Target, an iron-sulfur cluster assembly accessory protein from Cyanobacteriota: MTVRLSPTAAREIERQRTVRDRPNSLVHLSVRTGGCSGLYYVMDLVDTAAEGDRICYSGNLTIAIDASSTSYLENLALDYGEDLMGGSFRFQNPQAIQHCSCGHSFKTASD

Starting nanobody: QVQLVESGGGLVQAGGSLRLACIASGRTSGIYAMAWFRQAPGKEREFVAAINWDFGGTYYGESVKGRFTISRDNAKNTVYLQMNRLKPEDTAVYFCAADLALFSAFSFPESYDFWGQGTQVTVSS

Modelled complex:
């Protein structure tokens, strides 16, 4: 299980940890059902990993991946940059065959 | 840690307008989005509108597009909902919500960490 952050994504996450006064927090990634493509990404800061989370490291950041979401997020590369809607995270997800135009939701071949 | 207080609700005749306000206080740094939801008696909670806090992008539920406008005043930590051409079906308690995720969808109530107590909007025929 490997999730990678670009330098810009890691920098933005560190900025958010500072802004929110959560310097020891982990990045939590999960996938929920819903949205225009059936699945959508959720990314939060959490203080501790949940039981069963898969742990990845990218630079100084710890990434906890929800146990039920691991198959949807295999080899995800997370980027950050400005787009037409302003700054946002971008999910470069090999498991996704289609993203909604907003980038928040996606489909996989098995879904 | 974030407190949300709604105001501006009331009784209005069909075709009329109201402007709701929601003031955020407490630890408001890191707000990703703010939104309005509504709940009428006997119905499920419905997404009304959301605004991305930093960039101002707006999103609307299909039933209110073209009639309602969400806006923000970042200096006052306040979000507004301008409701025009009101219909009896708009009658509901309107809730303000704040989302502190790093990334999430705007239209799902599960995305929002903090909620106001709600303000009643009643539209009479």

The site spans a target helix carrying Q16, V19 and R20, a strand running from Y40 to L45, and nearby residues such as G86, F89 and H104. The nanobody's CDR3 loop pairs backbones with the strand, while CDR1 and CDR2 touch the edges. Numbering is sequential along each chain, not an antibody scheme.

All structures and binding effects here are computed, not measured. Each design mutates the working design, the best nanobody so far, and is compared with it.

## Design 1

Q: Binder F55 rests on target M85 and G86. Binder L102 sits among target Q16, M43, D44 and L45, pairing backbones with M43. True or false: F55I/L102M leaves predicted binding about equal?

A: False, it is far worse, and we keep the starting design. No reliable pose emerges, so contacts cannot tell us which mutation is responsible.

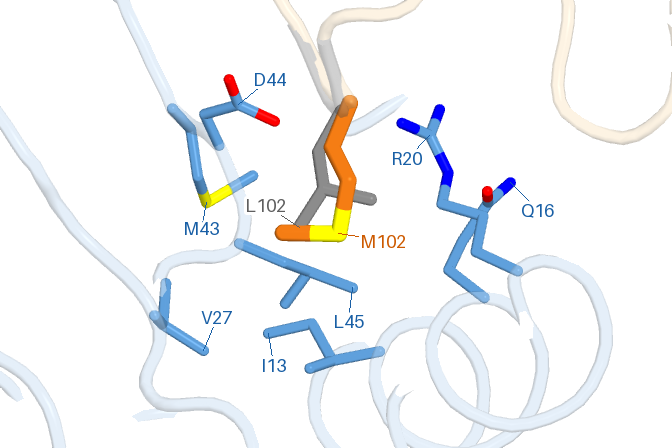
L102M near target Q16, M43 and L45, with the old side chain gray, the new one orange and target residues blue. Throughout, dashed lines are the polar contacts of just the one model drawn; the discussion ignores those that don't recur across predictions.

## Design 2

Q: In CDR1, S29 hydrogen-bonds to the backbone of target V19, and G30's backbone bonds to target R20. With S29M/G30R, would predicted binding stay the same?

A: No, it falls. M29 finds no lasting contact. R30 lies against target V19 and R20 but brings positive charge near target R15. Lost hydrogen bonds and repulsion could both contribute.

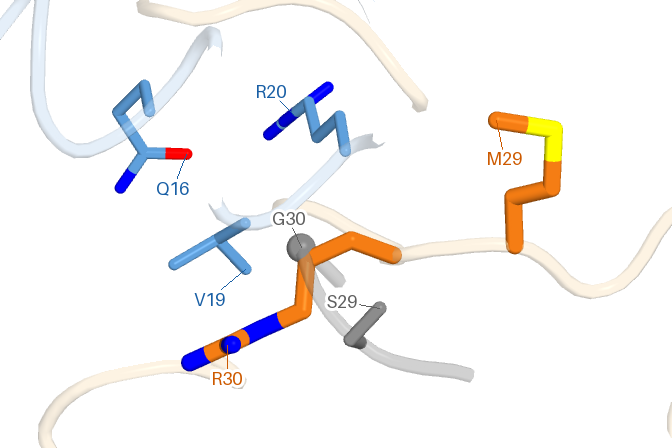
S29M/G30R beside target Q16, V19 and R20.

## Design 3

Q: Binder L100 bonds to target R20 through its backbone, and binder A105 touches target Y40. Any predicted benefit from L100K/A105L?

A: None, the pair is a liability. K100 keeps the bond, L105 adds target H104, and binder F55 reaches target Y80. But binder S29 and S104 lose their hydrogen bonds and binder F103 leaves target F89, suggesting a shifted fit.

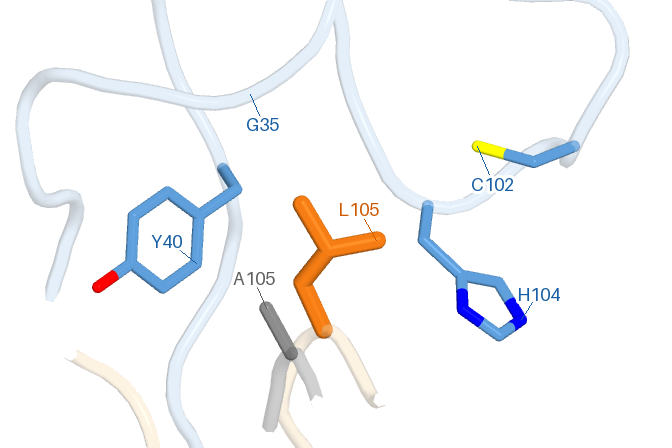
A105L near target Y40 and H104.

## Design 4

Q: Binder A105 touches target Y40, and binder F108 covers target G34, G35 and Y40. Plainly, is A105P/F108I predicted to help or harm?

A: It helps, and this becomes the working design. P105 contacts both target Y40 and H104, while I108 keeps only Y40. Proline may stiffen the loop in a useful shape, though either mutation could supply the gain.

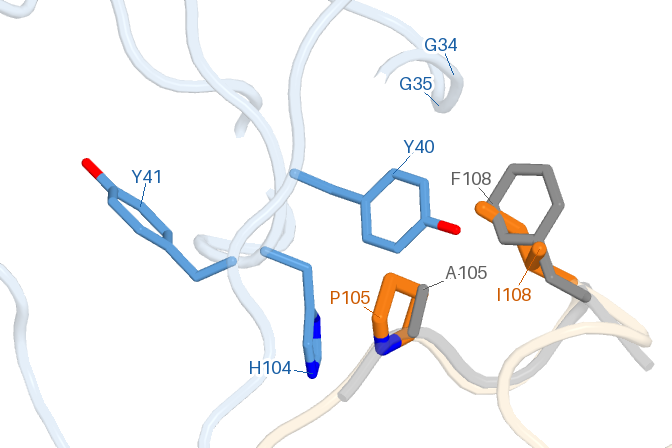
A105P/F108I with target G34, G35, Y40 and H104.

## Design 5

Q: Binder L102 nestles between the target's helix and strand, and binder F106 leans on target H104. True or false: L102V/F106I leaves predicted binding about equal?

A: False, it is far worse. V102 keeps leucine's partners and adds target F89, but I106 loses its hold, and binder S104 slips off target V42. A flat aromatic ring may suit the histidine better than a branched chain does.

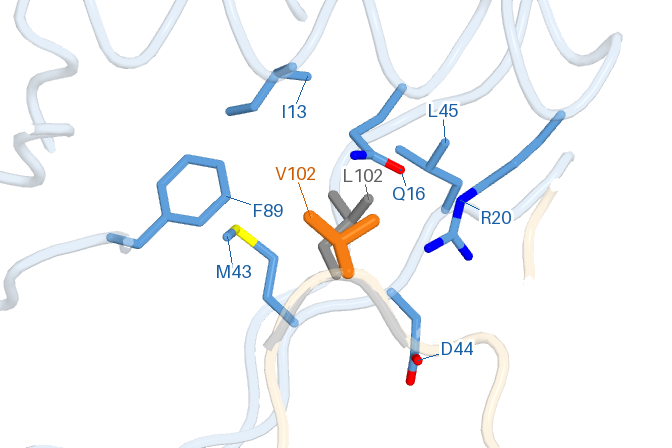
L102V among target Q16, M43, L45 and F89.

## Design 6

Q: Binder L100 holds target R20 by its backbone, and L102 occupies the pocket by target M43. Would predicted binding stay the same with L100T/L102F?

A: No, it drops sharply. T100 keeps the bond, F102 additionally reaches target I13, V27 and F89, and binder D54 forms a salt bridge with target R15. These gains do not explain the drop, though the ring may crowd the pocket.

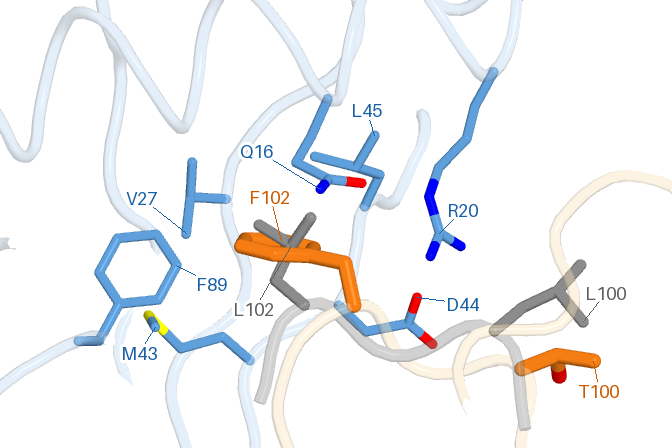
L100T/L102F with target R20, V27, M43 and F89.

## Design 7

Q: Binder G30 bonds to target R20, while binder S104 touches target V42 and makes a backbone hydrogen bond to target H104. Any predicted benefit from G30W/S104L?

A: None, it is far worse. W30 keeps its bond and lies on target R20 and R22, but L104 only grazes target Y41 and H104. Losing serine's contacts may outweigh the additions, which include binder D54 pairing with target R15.

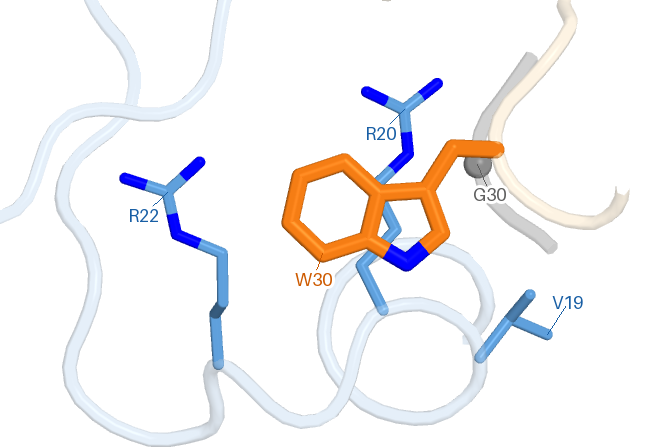
G30W beside target V19, R20 and R22.

## Design 8

Q: Binder L100 makes a backbone bond to target R20, and L102 contacts target Q16, M43 and L45. Is L100I/L102A predicted to help or harm?

A: It harms, badly, and no dependable pose is found. Alanine would leave much of the pocket empty, a plausible cause, although L100I may contribute.

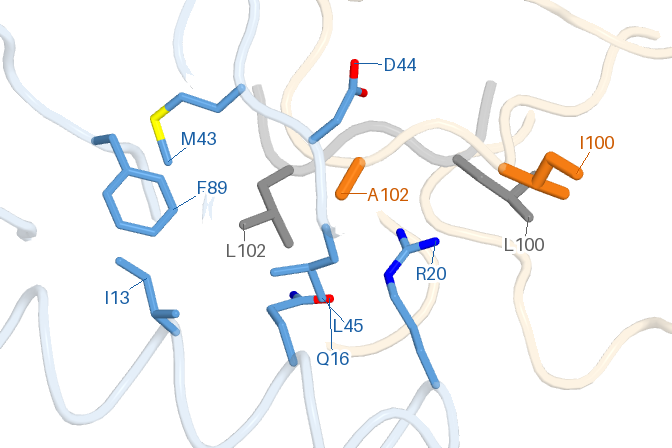
L100I/L102A near target Q16, R20, M43 and L45.

## Design 9

Q: Binder R27 brushes target R20, and binder F55 now rests on target G86 and G87. True or false: R27H/F55L leaves predicted binding about equal?

A: True, and the working design stays. H27 makes no persistent contact, while L55 covers the same glycines. That patch apparently does not require an aromatic ring.

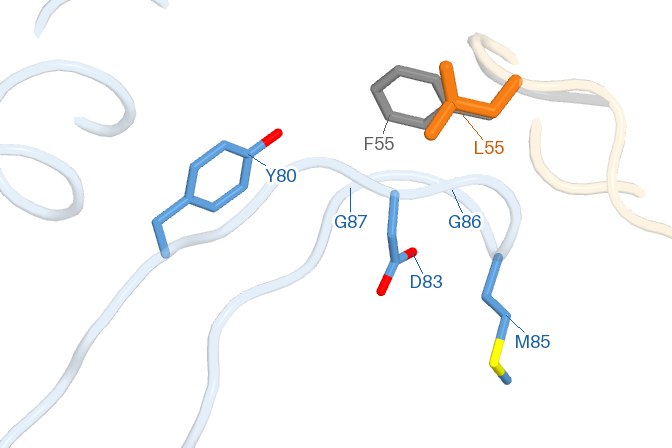
F55L against target M85, G86 and G87.

## Design 10

Q: Binder S29 hydrogen-bonds to target V19, and binder S111 in CDR3 has no regular partner. With S29L/S111V, would predicted binding stay the same?

A: No, it rises, and we carry both forward. L29 gives up the bond and only skims target V19 and R20, but V111 settles against target Y40. That new hydrophobic contact is the likelier source, though it is not tested alone.

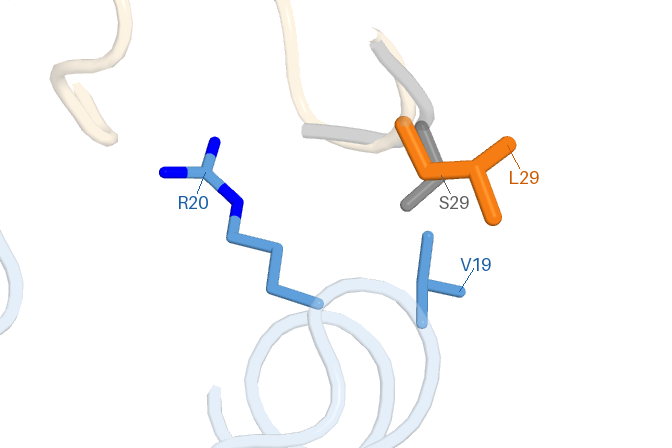
S29L beside target V19 and R20.

## Design 11

Q: Binder Y32 hydrogen-bonds to target H104, and binder G57 in CDR2 makes no stable contact. Any predicted benefit from Y32N/G57A?

A: None, binding is predicted to weaken. Neither new residue engages the target. Asparagine can form hydrogen bonds, but is probably too short to reach the histidine.

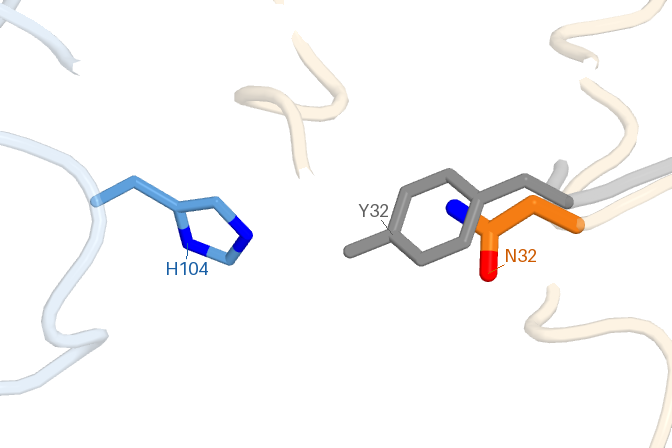
Y32N and target H104.

## Design 12

Q: Binder L102 fills the pocket beside target M43, and F106 lies on target H104. Is L102F/F106L predicted to help or harm?

A: It harms, by a wide margin. As in design 6, F102 reaches more of the pocket and binder D54 pairs with target R15. L106 loses the histidine, as isoleucine did. Crowding and the missing ring at 106 may both matter.

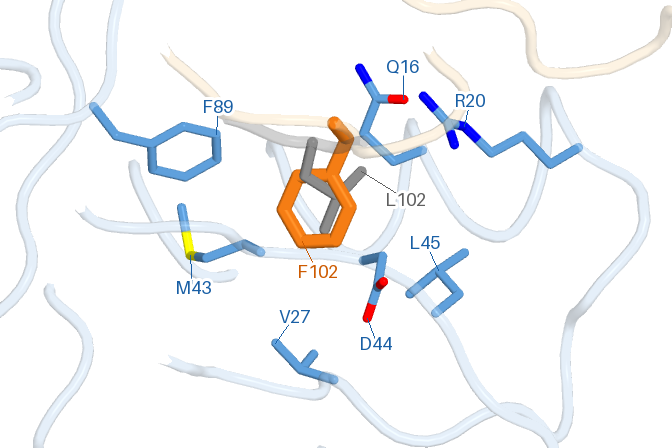
L102F among target Q16, V27, M43 and F89.

## Design 13

Q: Binder L29 skims target V19 and R20, and G30 bonds to that arginine through its backbone. True or false: L29R/G30D leaves predicted binding about equal?

A: True, so neither is adopted here. R29 remains peripheral, grazing target D21 as well. D30 keeps the bond and rests against target R20, but forms no salt bridge despite the opposite charges.

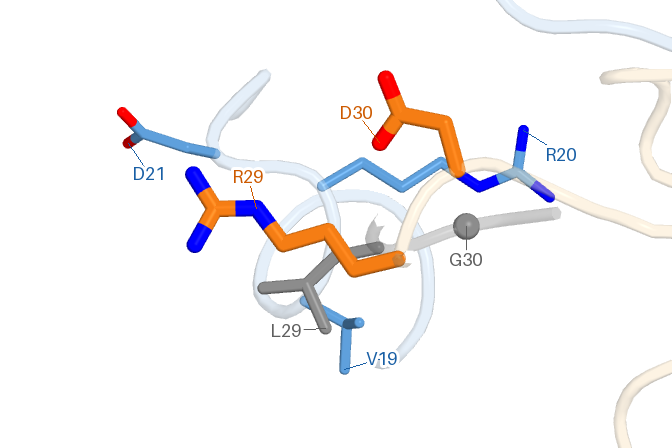
L29R/G30D beside target V19, R20 and D21.

## Design 14

Q: Binder G30 bonds to target R20, and binder D54 in CDR2 lightly touches target R15 and Q16. Would predicted binding stay the same with G30D/D54R?

A: No, it improves, giving a new working design. D30 behaves as before, while R54 forms salt bridges with target E12 and E82, despite the nearby positive R15. Since G30D brought no gain alongside L29R, arginine's reach to these acids is the likelier explanation.

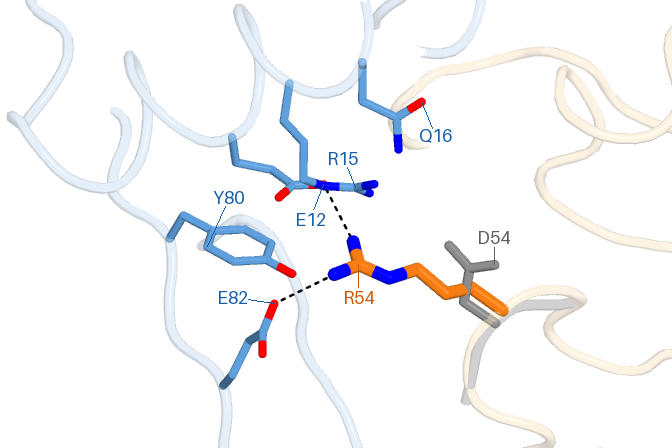
D54R with target E12, R15 and E82.

## Design 15

Q: Binder D30 rests on target R20. Binder F103 pairs backbones with target M43 and sits among target Y41, F89, F91 and H104. Any predicted benefit from D30T/F103W?

A: None, it is a step down. T30 keeps aspartate's contacts. W103 retains the backbone pairing but trades target Y41 for S88, so the larger ring may fit less well. Losing the charge at 30 could also count.

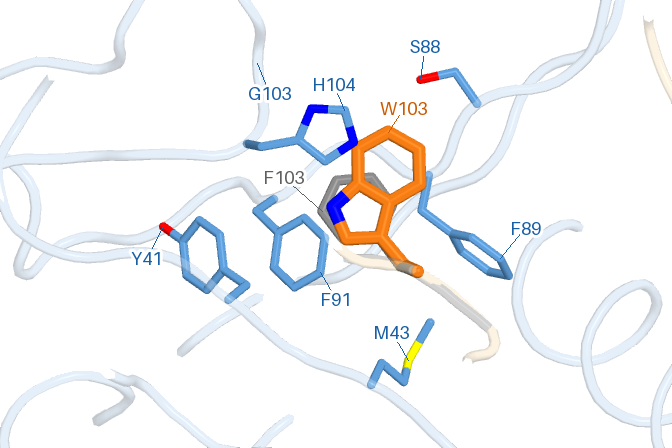
F103W among target Y41, S88, F89, F91 and H104.

## Design 16

Q: Binder D30 contacts target R20, and binder S104 touches target V42 and bonds to target H104. Is D30T/S104R predicted to help or harm?

A: It harms, severely. Both positions keep their contacts, but R104 puts positive charge near target R32. Repulsion is plausible, and the similar drop with leucine in design 7 hints that bulk is unwelcome too.

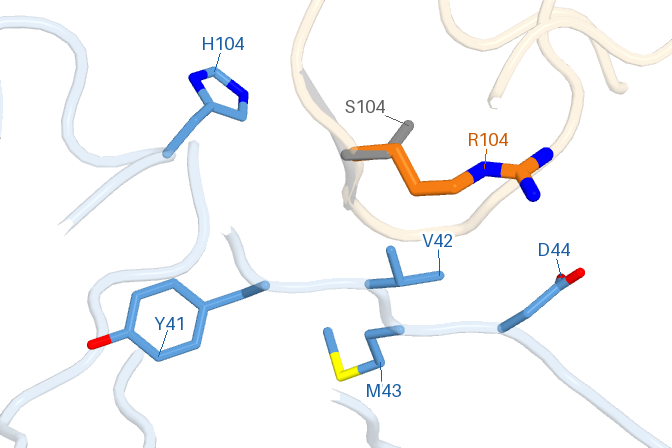
S104R near target V42, D44 and H104.

## Design 17

Q: Binder L102 sits against target Q16, M43 and L45, and binder I108 against target Y40. True or false: L102S/I108A leaves predicted binding about equal?

A: False, it is far worse, with no trustworthy pose. Both mutations remove hydrophobic bulk, and serine would put a polar group in a largely oily pocket.

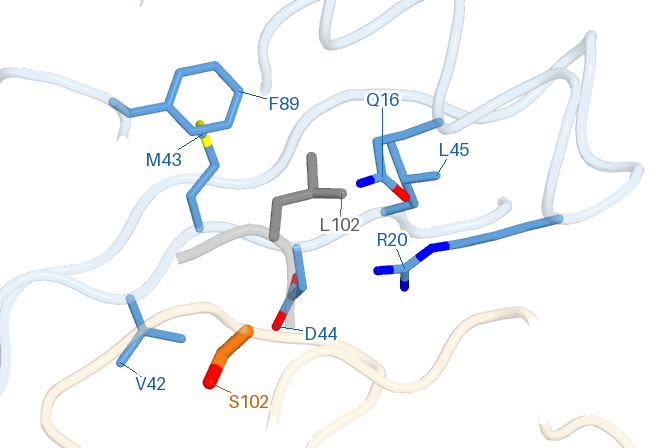
L102S laid onto the working design's pose, near target Q16, M43 and L45.

## Design 18

Q: Binder P105 contacts target Y40 and H104, and F106 shares that histidine. With P105A/F106N, would predicted binding stay the same?

A: No, it falls steeply. A105 keeps only target Y40, and N106 hardly reaches target H104. Binder S104 loses its contacts and binder R54 its bridge to target E82, so the disruption seems to spread beyond the mutated pair.

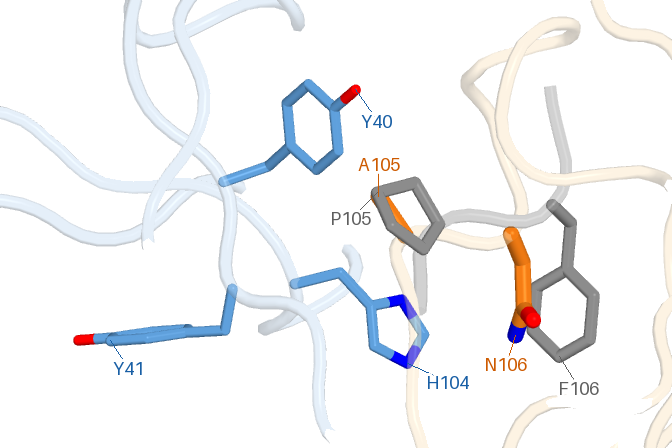
P105A/F106N with target Y40, Y41 and H104.

## Design 19

Q: Binder L29 brushes target V19 and R20, and binder R54 bridges to target E12 and E82. Any predicted benefit from L29F/R54A?

A: None, it is a major liability. F29 only grazes target V19, and A54 has no lasting partner. Position 29 is peripheral in every form tried, so the lost salt bridges are the probable cause.

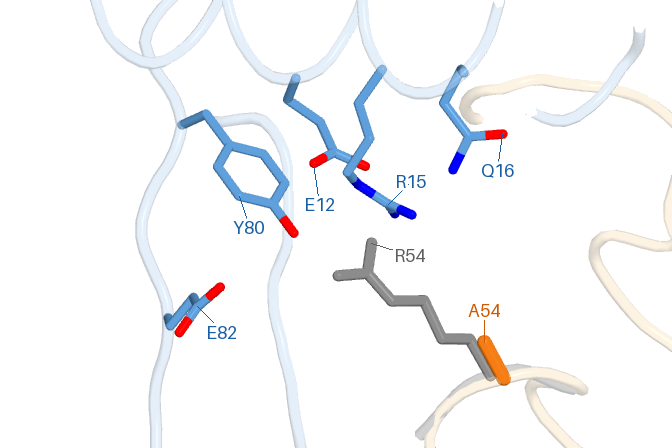
R54A near target E12, R15 and E82.

## The final design

The best overall is design 14: QVQLVESGGGLVQAGGSLRLACIASGRTLDIYAMAWFRQAPGKEREFVAAINWRFGGTYYGESVKGRFTISRDNAKNTVYLQMNRLKPEDTAVYFCAADLALFSPFSIPEVYDFWGQGTQVTVSS

It carries S29L/G30D/D54R/A105P/F108I/S111V. Its interface is modelled with confidence, and it is predicted to bind far better than the start.

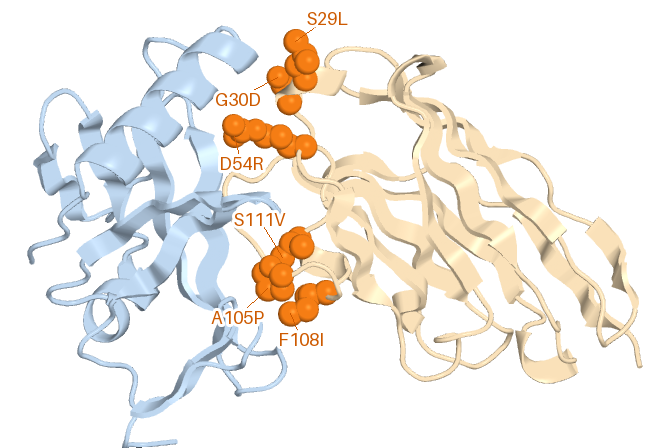
The final complex, with the target pale blue, the binder pale orange and side chains that differ from the start as orange spheres.

## What this target wants

The predictions favor a CDR3 that pairs backbones with target M43, placing binder L102 between helix and strand and binder F103 among the target's aromatic residues. Every design replacing L102, whether with something smaller, larger or more flexible, fares far worse. Mutations always come in pairs, however, so each preference is an inference.

Around target H104, the predictions favor a small serine at binder 104, proline at 105, an aromatic ring at 106 and a tyrosine at 32 to make a hydrogen bond. Target Y40 suits hydrophobic neighbors, here binder P105, I108 and V111. Target R20 is held largely by the backbone of binder residues 30, 100 and 101, while target E12 and E82 favor a long, positive side chain at binder 54.

Binder positions 27 and 29 look more forgiving, and 55 appears to accept leucine. The predictions argue against resizing L102, enlarging F103 or S104, removing the ring at 106, and placing arginine at 30 or 104, where it meets the target's own positive charges without an acid to pair with.